# A nanobody against a Hyphomonadaceae cytochrome c

## The starting interface

The target was cytochrome c from Hyphomonadaceae, possibly one domain of it: MDNGMTPAEQVKAREAQFKKMGKAFKTISDQLKASEPDVAAIQAAAASVPVESAGLADWFPAGSGPESGVKTDALPAIWEQPDLFAEKIADFRAASDALATTAEGGDISAIGAAFGTTGGTCKSCHEKFREDD

The starting design was a 117-residue nanobody: QVQLQESGGGLVEAGGSLRLSCLGSGLDPLLDRMGWFRQAPGKEREFVASIRWLSGRTNYADSVKGRFTISRDNAKNTVYLQMSSLKPEDTAVYYCAGIDLFREKVWGQGTQVTVSS

Predicted complex (target, then binder):
Amino acid sequence: MDNGMTPAEQVKAREAQFKKMGKAFKTISDQLKASEPDVAAIQAAAASVPVESAGLADWFPAGSGPESGVKTDALPAIWEQPDLFAEKIADFRAASDALATTAEGGDISAIGAAFGTTGGTCKSCHEKFREDD
Amino acid sequence: QVQLQESGGGLVEAGGSLRLSCLGSGLDPLLDRMGWFRQAPGKEREFVASIRWLSGRTNYADSVKGRFTISRDNAKNTVYLQMSSLKPEDTAVYYCAGIDLFREKVWGQGTQVTVSS
């Protein structure tokens, strides 16, 4: 995303977006474990993920990686293998859309399955493109 | 609710071996990896080893490379730490941890390992 931001601003912006998604995922996970799930909370959280992640492909502009000197967990592979990165983004986007749609039905078992699928796309992407601890 | 229960600690002579187990229940769909940490008296808790839940890829602290092996048994929801060539400096409480996609950790209660000279 080349909107006049410095690399430090770009990294901070994408970290903030990932934190928003993380909060939504944590809400879903906690409610799926609850004895009396709050279905409305699950539905709201699931619906927010596609909206909050709509710009995901743009969060990693050239020059915002480790080469910038700014601390980031983003690995150089993002810019070295852009087709694979785009494929992982597409997998996540499709899974998160399906989760949002499934959540509208309120079936906790179906939501759990869709949530697991969505989490798997996150892990698959992170295997190649995110620095370990 | 996620719960982790360690077992297998005890007293062992230097040069000996010990196998720790960590049984998980209620594992979070966001679980990324499982790991072992340790804390000696008066010191900070330190990383020992981790294993990615799906891929099985492992990572080790330099101080234990070649002596410790982490593994998992998917059917039993259990992670193991095989410790060999133990030294008195390996004496610590060993904690199992579940680490999610956002690097938040859930801890077990710990198991004491004591290595005598």
């Amino acid at each position: 995303m080349d909107n006049g931001m410095t690399p430090a601003e770009q990294v901070k912006a994408r970290e903030a977006q990932f934190k928003k998604m993380g909060k939504a995922f944590k809400t879903i996970s906690d409610q799926l474990k609850a004895s009396e799930p709050d279905v409305a909370a699950i539905q709201a959280a699931a619906a927010s993920v596609p909206v909050e992640s709509a710009g995901l492909a743009d969060w990693f502009p050239a020059g915002s990686g480790p080469e910038s000197g700014v601390k980031t967990d983003a690995l150089p592979a993002i810019w070295e293998q852009p087709d694979l990165f785009a494929e992982k983004i597409a997998d996540f986007r499709a899974a998160s859309d399906a989760l949002a749609t499934t959540a509208e039905g309120g079936d906790i078992s179906a939501i759990g399955a869709a949530f697991g699928t969505t989490g798997g796309t996150c892990k698959s992407c992170h295997e190649k493109f995110r620095e370990d601890d | 609710q996620v719960q982790l229960q360690e077992s297998g600690g005890g007293l062992v002579e230097a040069g000996g071996s010990l196998r720790l187990s960590c049984l998980g229940s209620g594992l979070d769909p966001l679980l990324d990896r499982m790991g072992w940490f340790r804390q000696a008296p008066g010191k900070e808790r330190e990383f020992v080893a981790s294993i990615r839940w799906l891929s099985g890829r492992t990572n080790y602290a330099d101080s234990v490379k070649g002596r410790f092996t982490i593994s998992r048994d998917n059917a039993k929801n259990t992670v193991y730490l095989q410790m060999s060539s133990l030294k008195p400096e390996d004496t610590a409480v060993y904690y199992c941890a579940g680490i999610d996609l956002f690097r938040e950790k859930v801890w077990g209660q710990g198991t004491q390992v004591t290595v005598s000279s």

Residues are numbered sequentially along each chain, not by an antibody scheme. All structures and changes in binding here were computed, and none was measured.

The nanobody sat across target helices and the acidic tail beyond them. Its Pro29 and Leu30, in CDR1, lay against the target's Phe115, with Leu30 also reaching Phe25, while its Asp28 paired with Lys33. In CDR2, Arg52 and Arg57 met the target's Glu127 and Asp132. CDR3 placed Leu101 against the target's Cys122 and Lys123, and Phe102 against Gly22 and Phe25.

At each step, a script made swaps in the best nanobody so far, called the parent, and the variant was compared with it.

## Around Lys123 and the acidic tail

Step 1 changed leucine 31 to asparagine and arginine 103 to lysine. Leu31 had made a backbone hydrogen bond to the target's Lys123, and Arg103 had formed salt bridges with Asp73 and Asp133. Predicted affinity rose, and the variant became the parent. Asn31 kept the backbone bond, which needs no particular side chain. Lys103 held Asp73 and lay against Arg130 and Asp132, while the binder's Ser50 gained a hydrogen bond to Asp133. Neither swap could be credited alone.

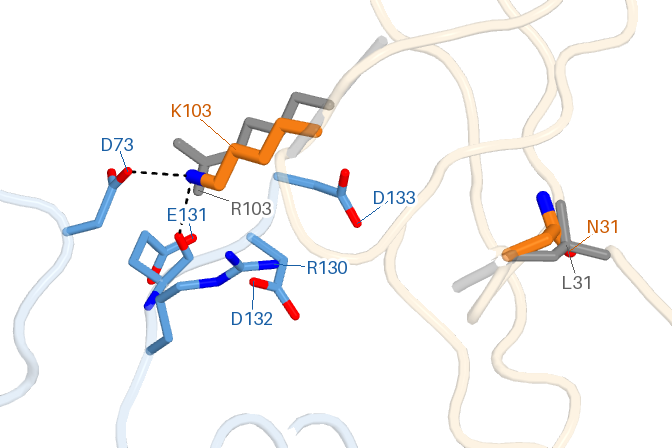
Arginine 103 to lysine and leucine 31 to asparagine, with target Asp73 and Arg130 to Asp133; old side chains are gray, new ones orange and target residues blue. Dashes in these pictures mark polar contacts in a single prediction; the description keeps to bonds found in a majority of the models.

Step 2 swapped aspartate 32 to threonine and serine 50 to glycine. Asp32 had rested on the target's Lys123, close to the like-charged Asp132, and Ser50 had bonded to Asp133. The variant ranked far lower and could not be placed reliably on the target. Losing the serine hydroxyl and the acid near Lys123 may have outweighed any relief from repulsion.

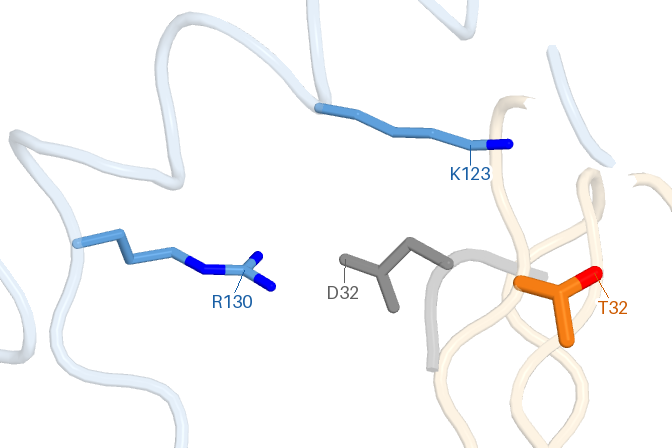
Aspartate 32 to threonine, overlaid on the parent's pose beside target Lys123 and Arg130.

Step 3 took arginine 33 to asparagine, aspartate 100 to valine and leucine 101 to glycine. Arg33 had paired with the target's Asp133, Asp100 had grazed Arg130, and Leu101 had covered Cys122 and Lys123. A large predicted loss followed, with no convincing binding mode. Removing both a salt bridge and a hydrophobic side chain was a plausible cause.

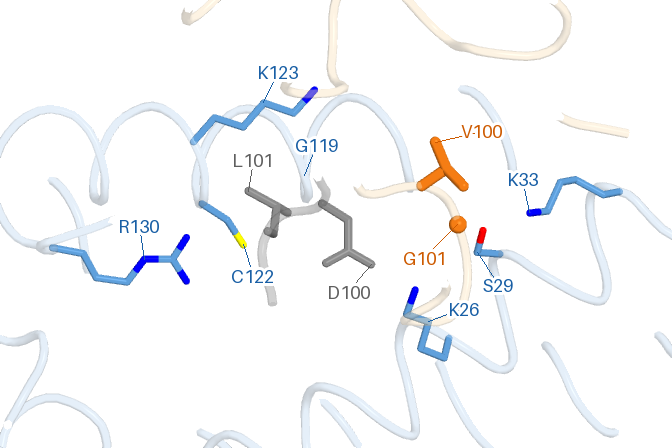
Leucine 101 to glycine and aspartate 100 to valine, overlaid on the parent's pose near target Lys26, Cys122, Lys123 and Arg130.

## The aromatic patch and its surroundings

Step 4 changed leucine 30 to glutamine, aspartate 32 to glutamate and isoleucine 99 to tyrosine. Leu30 had touched the target's Phe25, Ser29 and Phe115, Asp32 had lain on Lys123, and Ile99 had only brushed Asp133. Together the swaps were predicted to weaken binding. Gln30 hydrogen-bonded to Ser29 but left Phe115, Glu32 bonded to His126, and Tyr99 stayed peripheral. A polar amide probably suited the aromatic patch less well than leucine.

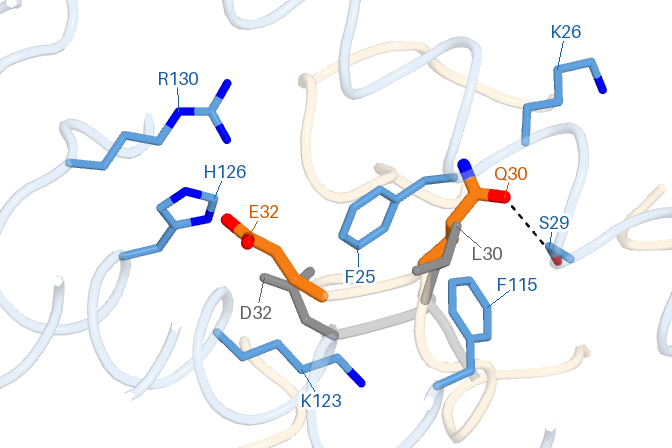
Leucine 30 to glutamine and aspartate 32 to glutamate, with target Phe25, Ser29, Phe115, Lys123 and His126.

In step 5, the swaps were serine 55 to arginine and aspartate 100 to leucine. Ser55 had hydrogen-bonded to the target's Glu127, while Asp100 had hardly met Arg130. Predicted affinity fell steeply, and the pose became uncertain. Such modest contacts did not explain the drop, though a third arginine might have crowded CDR2.

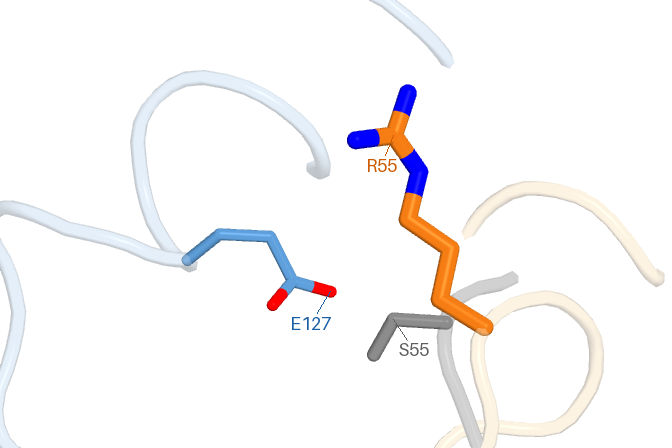
Serine 55 to arginine, overlaid on the parent's pose next to target Glu127.

Step 6 combined leucine 30 to valine, serine 50 to asparagine and lysine 103 to aspartate. Leu30 had occupied the target's aromatic patch, Ser50 had bonded to Asp133, and Lys103 had paired with Asp73. The set was predicted to destabilize the complex greatly, leaving no dependable pose. Reversing the charge at 103 would put an acid among the target's acids, a likely source of repulsion.

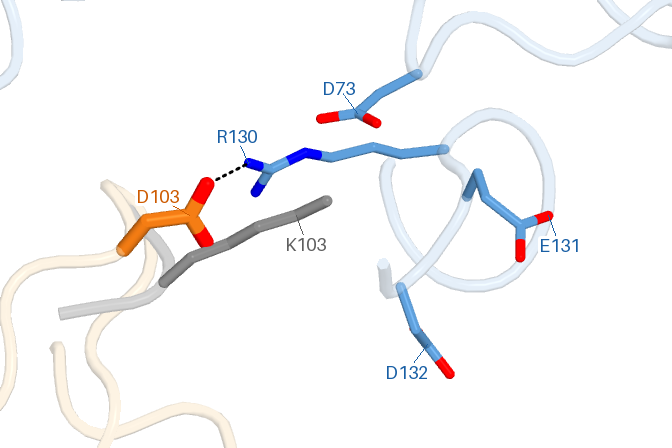
Lysine 103 to aspartate, with target Asp73, Arg130, Glu131 and Asp132.

Step 7 swapped leucine 101 to tyrosine and phenylalanine 102 to lysine. Leu101 had sat against the target's Cys122 and Lys123, and Phe102 against Gly22 and Phe25. This pair ranked far below the parent, its placement unresolved. Glycine leaves a flat spot on a helix where a ring can lie, and a charged lysine probably filled it poorly. Tyrosine may also have been too bulky at 101.

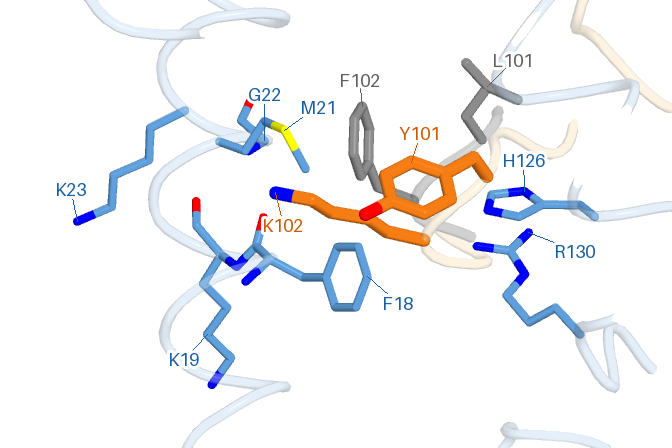
Leucine 101 to tyrosine and phenylalanine 102 to lysine, overlaid on the parent's pose near target Phe18, Gly22, His126 and Arg130.

Step 8 changed leucine 30 to glycine and arginine 57 to proline. Leu30 had contacted both target phenylalanines, and Arg57 had held Glu127 by its side chain and backbone. Binding was predicted to weaken sharply, and no clear pose emerged. Glycine offers no side chain for packing and proline no charge, so two separate holds were probably lost.

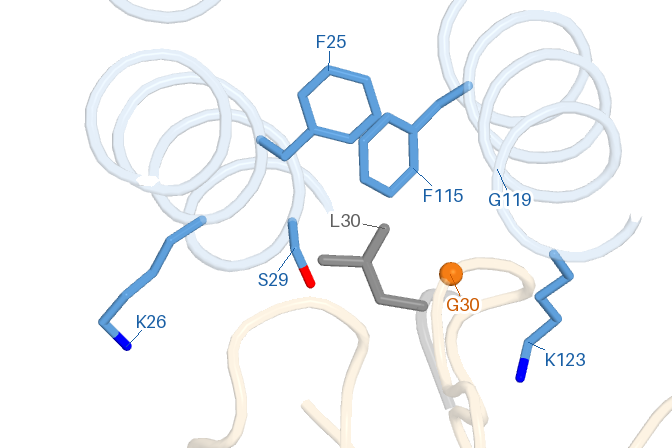
Leucine 30 to glycine, with target Phe25, Ser29 and Phe115.

Step 9 brought aspartate 32 to tyrosine, leucine 54 to tyrosine and phenylalanine 102 to glutamine. Asp32 had touched the target's Lys123, Leu54 had skimmed Glu127, and Phe102 had covered Gly22 and Phe25. The result was a large predicted loss without a trustworthy pose. The new rings may have crowded the helix carrying Lys123, while glutamine gave up the aromatic packing at 102.

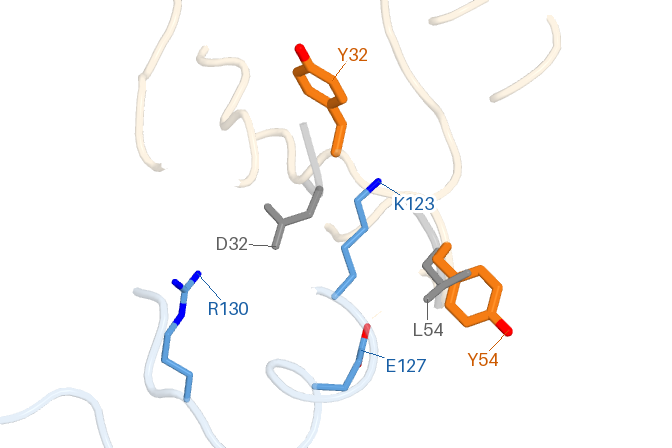
Leucine 54 to tyrosine and aspartate 32 to tyrosine, overlaid on the parent's pose by target Lys123, Glu127 and Arg130.

## Lys26, His126 and the CDR2 edge

Step 10 exchanged acids: aspartate 32 to glutamate and glutamate 104 to aspartate. Asp32 had lain on the target's Lys123 near Asp132, and in this parent Glu104 had scarcely touched Lys26. The pair was predicted to strengthen binding and was carried forward. Glu32 stayed on Lys123 and hydrogen-bonded to His126, while Asp104 formed a salt bridge with Lys26. Each acid's new length apparently suited its partner. Glu32 had also appeared in step 4, which suggested that the accompanying swaps caused that loss.

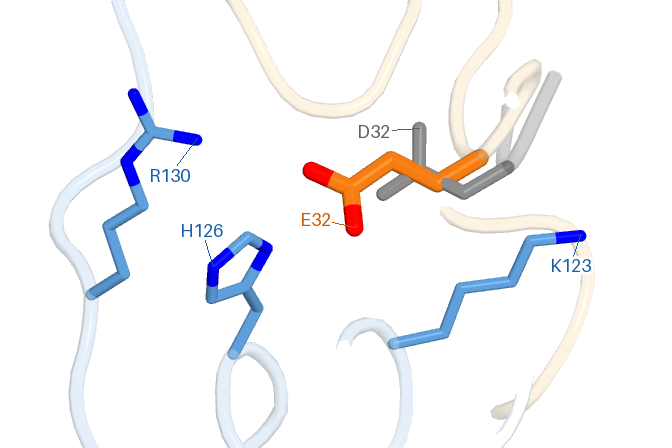
Aspartate 32 to glutamate, with target Lys123, His126 and Arg130.

Step 11 changed leucine 54 to valine, serine 55 to glycine and lysine 103 to arginine. Leu54 and Ser55 had both contacted the target's Glu127, and Lys103 had paired with Asp73. The variant ranked higher and became the parent. Val54 lay against Lys123, Gly55 made little contact, and the restored Arg103 bridged both Asp73 and Asp133. Arginine's broad charged group may have helped, but lysine had been part of step 1's gain, so the smaller CDR2 residues could equally have been responsible.

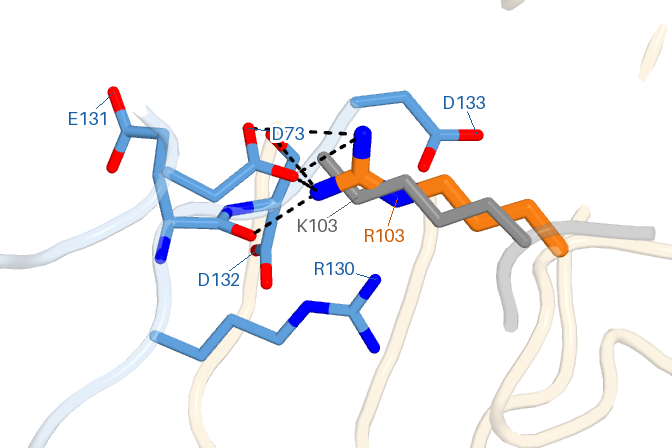
Lysine 103 to arginine, with target Asp73 and Arg130 to Asp133.

## CDR1 and CDR3 along the helices

Step 12 swapped leucine 30 to tryptophan and arginine 57 to lysine. Leu30 had lain on the target's Phe25 and Phe115, while Arg57 had paired with Asp132 and bonded to the backbone of Glu127 and Arg130. Predicted affinity fell. Trp30 added contacts with Thr118 and Gly119, but the binder's Pro29 and Glu32 lost packing, and Lys57 made only a salt bridge to Glu131. The large ring may have displaced CDR1, and lysine did not reproduce arginine's backbone bonds.

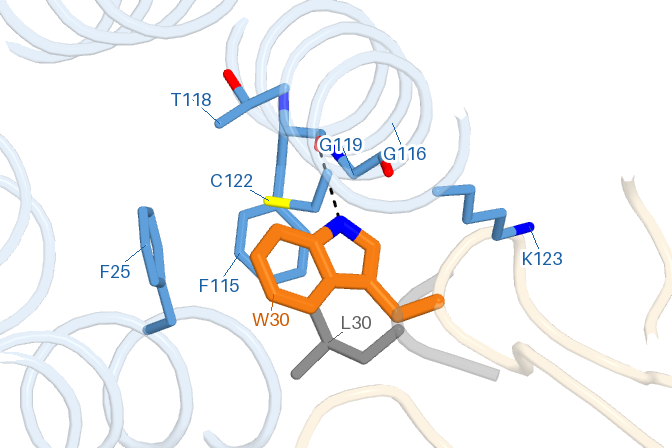
Leucine 30 to tryptophan, with target Phe25, Phe115, Thr118 and Gly119.

Step 13 took leucine 30 to isoleucine and glutamate 32 to proline. Leu30 had spanned the target's phenylalanines, and Glu32 had engaged Lys123 and His126. The swaps were predicted to destabilize the complex severely, and its geometry was left in doubt. Proline could not replace the bond to His126 and, like the differently branched isoleucine, may have distorted the loop's fit.

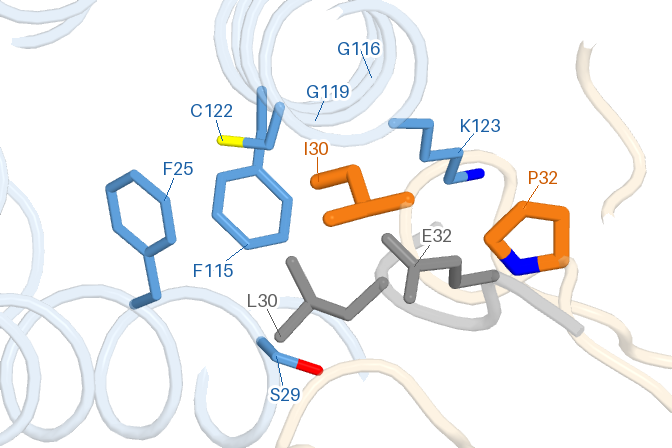
Leucine 30 to isoleucine and glutamate 32 to proline, overlaid on the parent's pose near target Phe25, Phe115 and Lys123.

In step 14, the swaps were leucine 30 to asparagine and aspartate 104 to tryptophan. Leu30 had touched the target's Phe25 and Phe115, and Asp104 had paired with Lys26. The variant ranked much lower, with no credible pose. A polar group facing aromatic rings and a ring replacing a salt bridge were both likely mismatches.

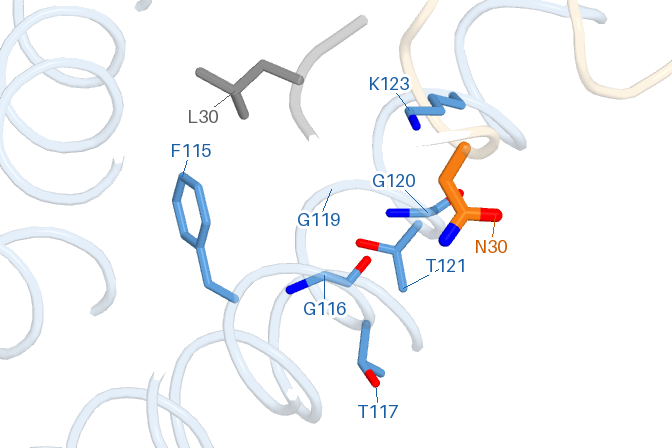
Leucine 30 to asparagine, overlaid on the parent's pose near target Phe115, Gly119 and Lys123.

Step 15 changed aspartate 28 to leucine, aspartate 100 to leucine and phenylalanine 102 to tyrosine. Asp28 had bound the target's Ser29 and Lys33, Asp100 had by now formed a salt bridge with Lys26, and Phe102 had touched Gly22, Phe25 and Lys26. Predicted affinity dropped a long way. Leu28 merely leaned on Lys33, Leu100 had no lasting contact, and Tyr102 left Phe25. The binder's Asp104 also lost its bridge to Lys26, so leaving both lysines unpaired was a likely contributor.

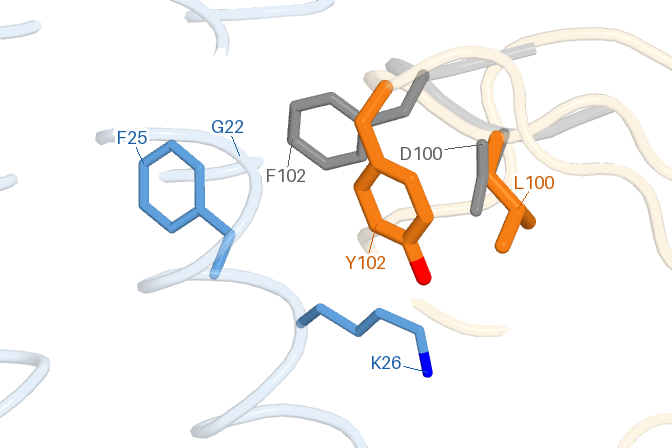
Phenylalanine 102 to tyrosine and aspartate 100 to leucine, with target Gly22, Phe25 and Lys26.

Step 16 combined arginine 57 to threonine, aspartate 100 to asparagine and phenylalanine 102 to serine. Arg57 had held the target's Asp132 and nearby backbone, Asp100 had paired with Lys26, and Phe102 had covered Gly22 and Phe25. The predicted loss was large, and no orientation stood out. Two charges and an aromatic ring went together, and the neutral replacements probably could not do their work.

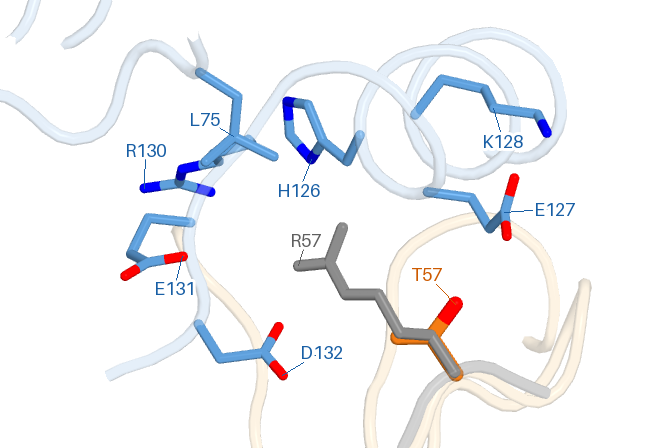
Arginine 57 to threonine, overlaid on the parent's pose near target Glu127, Arg130 and Asp132.

Step 17 swapped leucine 30 to tryptophan and glutamate 32 to leucine. Leu30 had rested on the target's aromatic patch, and Glu32 on Lys123 and His126. The pair was predicted to weaken binding greatly and gave no reliable pose. Trp30 had cost less with a different partner in step 12, hinting that the glutamate mattered, although neither swap was isolated.

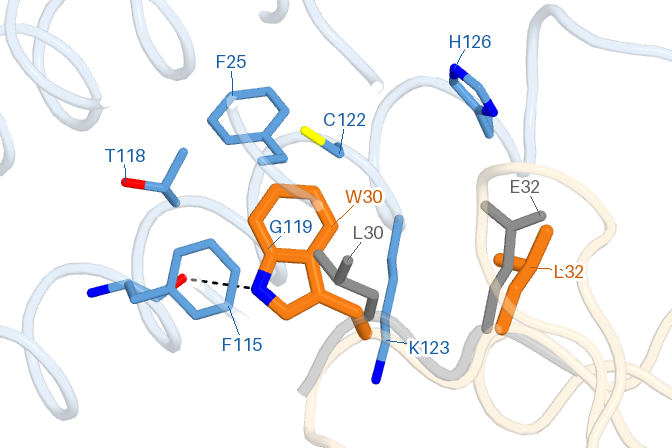
Leucine 30 to tryptophan and glutamate 32 to leucine, with target Phe25, Phe115, Lys123 and His126.

## What this target wants

The best design overall came from step 11: QVQLQESGGGLVEAGGSLRLSCLGSGLDPLNERMGWFRQAPGKEREFVASIRWVGGRTNYADSVKGRFTISRDNAKNTVYLQMSSLKPEDTAVYYCAGIDLFRDKVWGQGTQVTVSS

It differed from the start by Asn31, Glu32, Val54, Gly55 and Asp104. It ranked far above the starting design, although its predicted interface was only moderately confident.

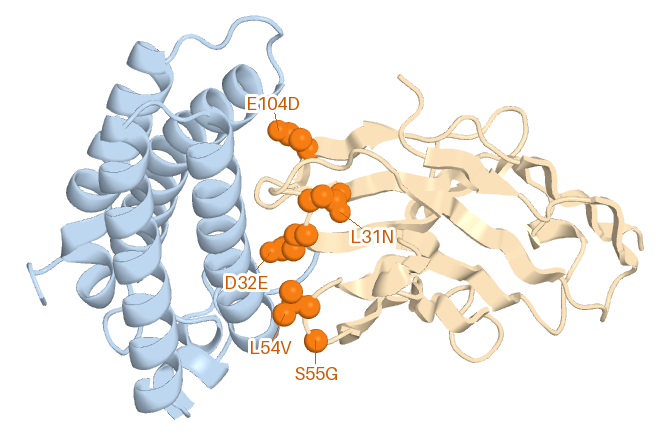
The whole final complex, with the target pale blue, the binder pale orange and side chains that differ from the start as orange spheres.

Every step combined swaps, so preferences at single positions remain inferences. The predictions favored a hydrophobic core of binder Leu30 on the target's Phe25 and Phe115, Phe102 over Gly22 and Phe25, and Leu101 against Cys122 and His126. Every variant that altered one of these ranked lower.

Around that core, they favored matched charges. Binder acids at 28, 100 and 104 faced the target's Lys33 and Lys26, and glutamate at 32 reached His126. Binder arginines at 33, 52 and 57 met Asp132 and Asp133, while either arginine or lysine at 103 paired with Asp73. Small residues at 54 and 55 were compatible with a predicted gain.

The predictions argued against polar, smaller or bulkier replacements in the core, uncharged residues opposite the target's Lys26 and Lys33, and an acid at binder position 103, facing the target's acidic tail.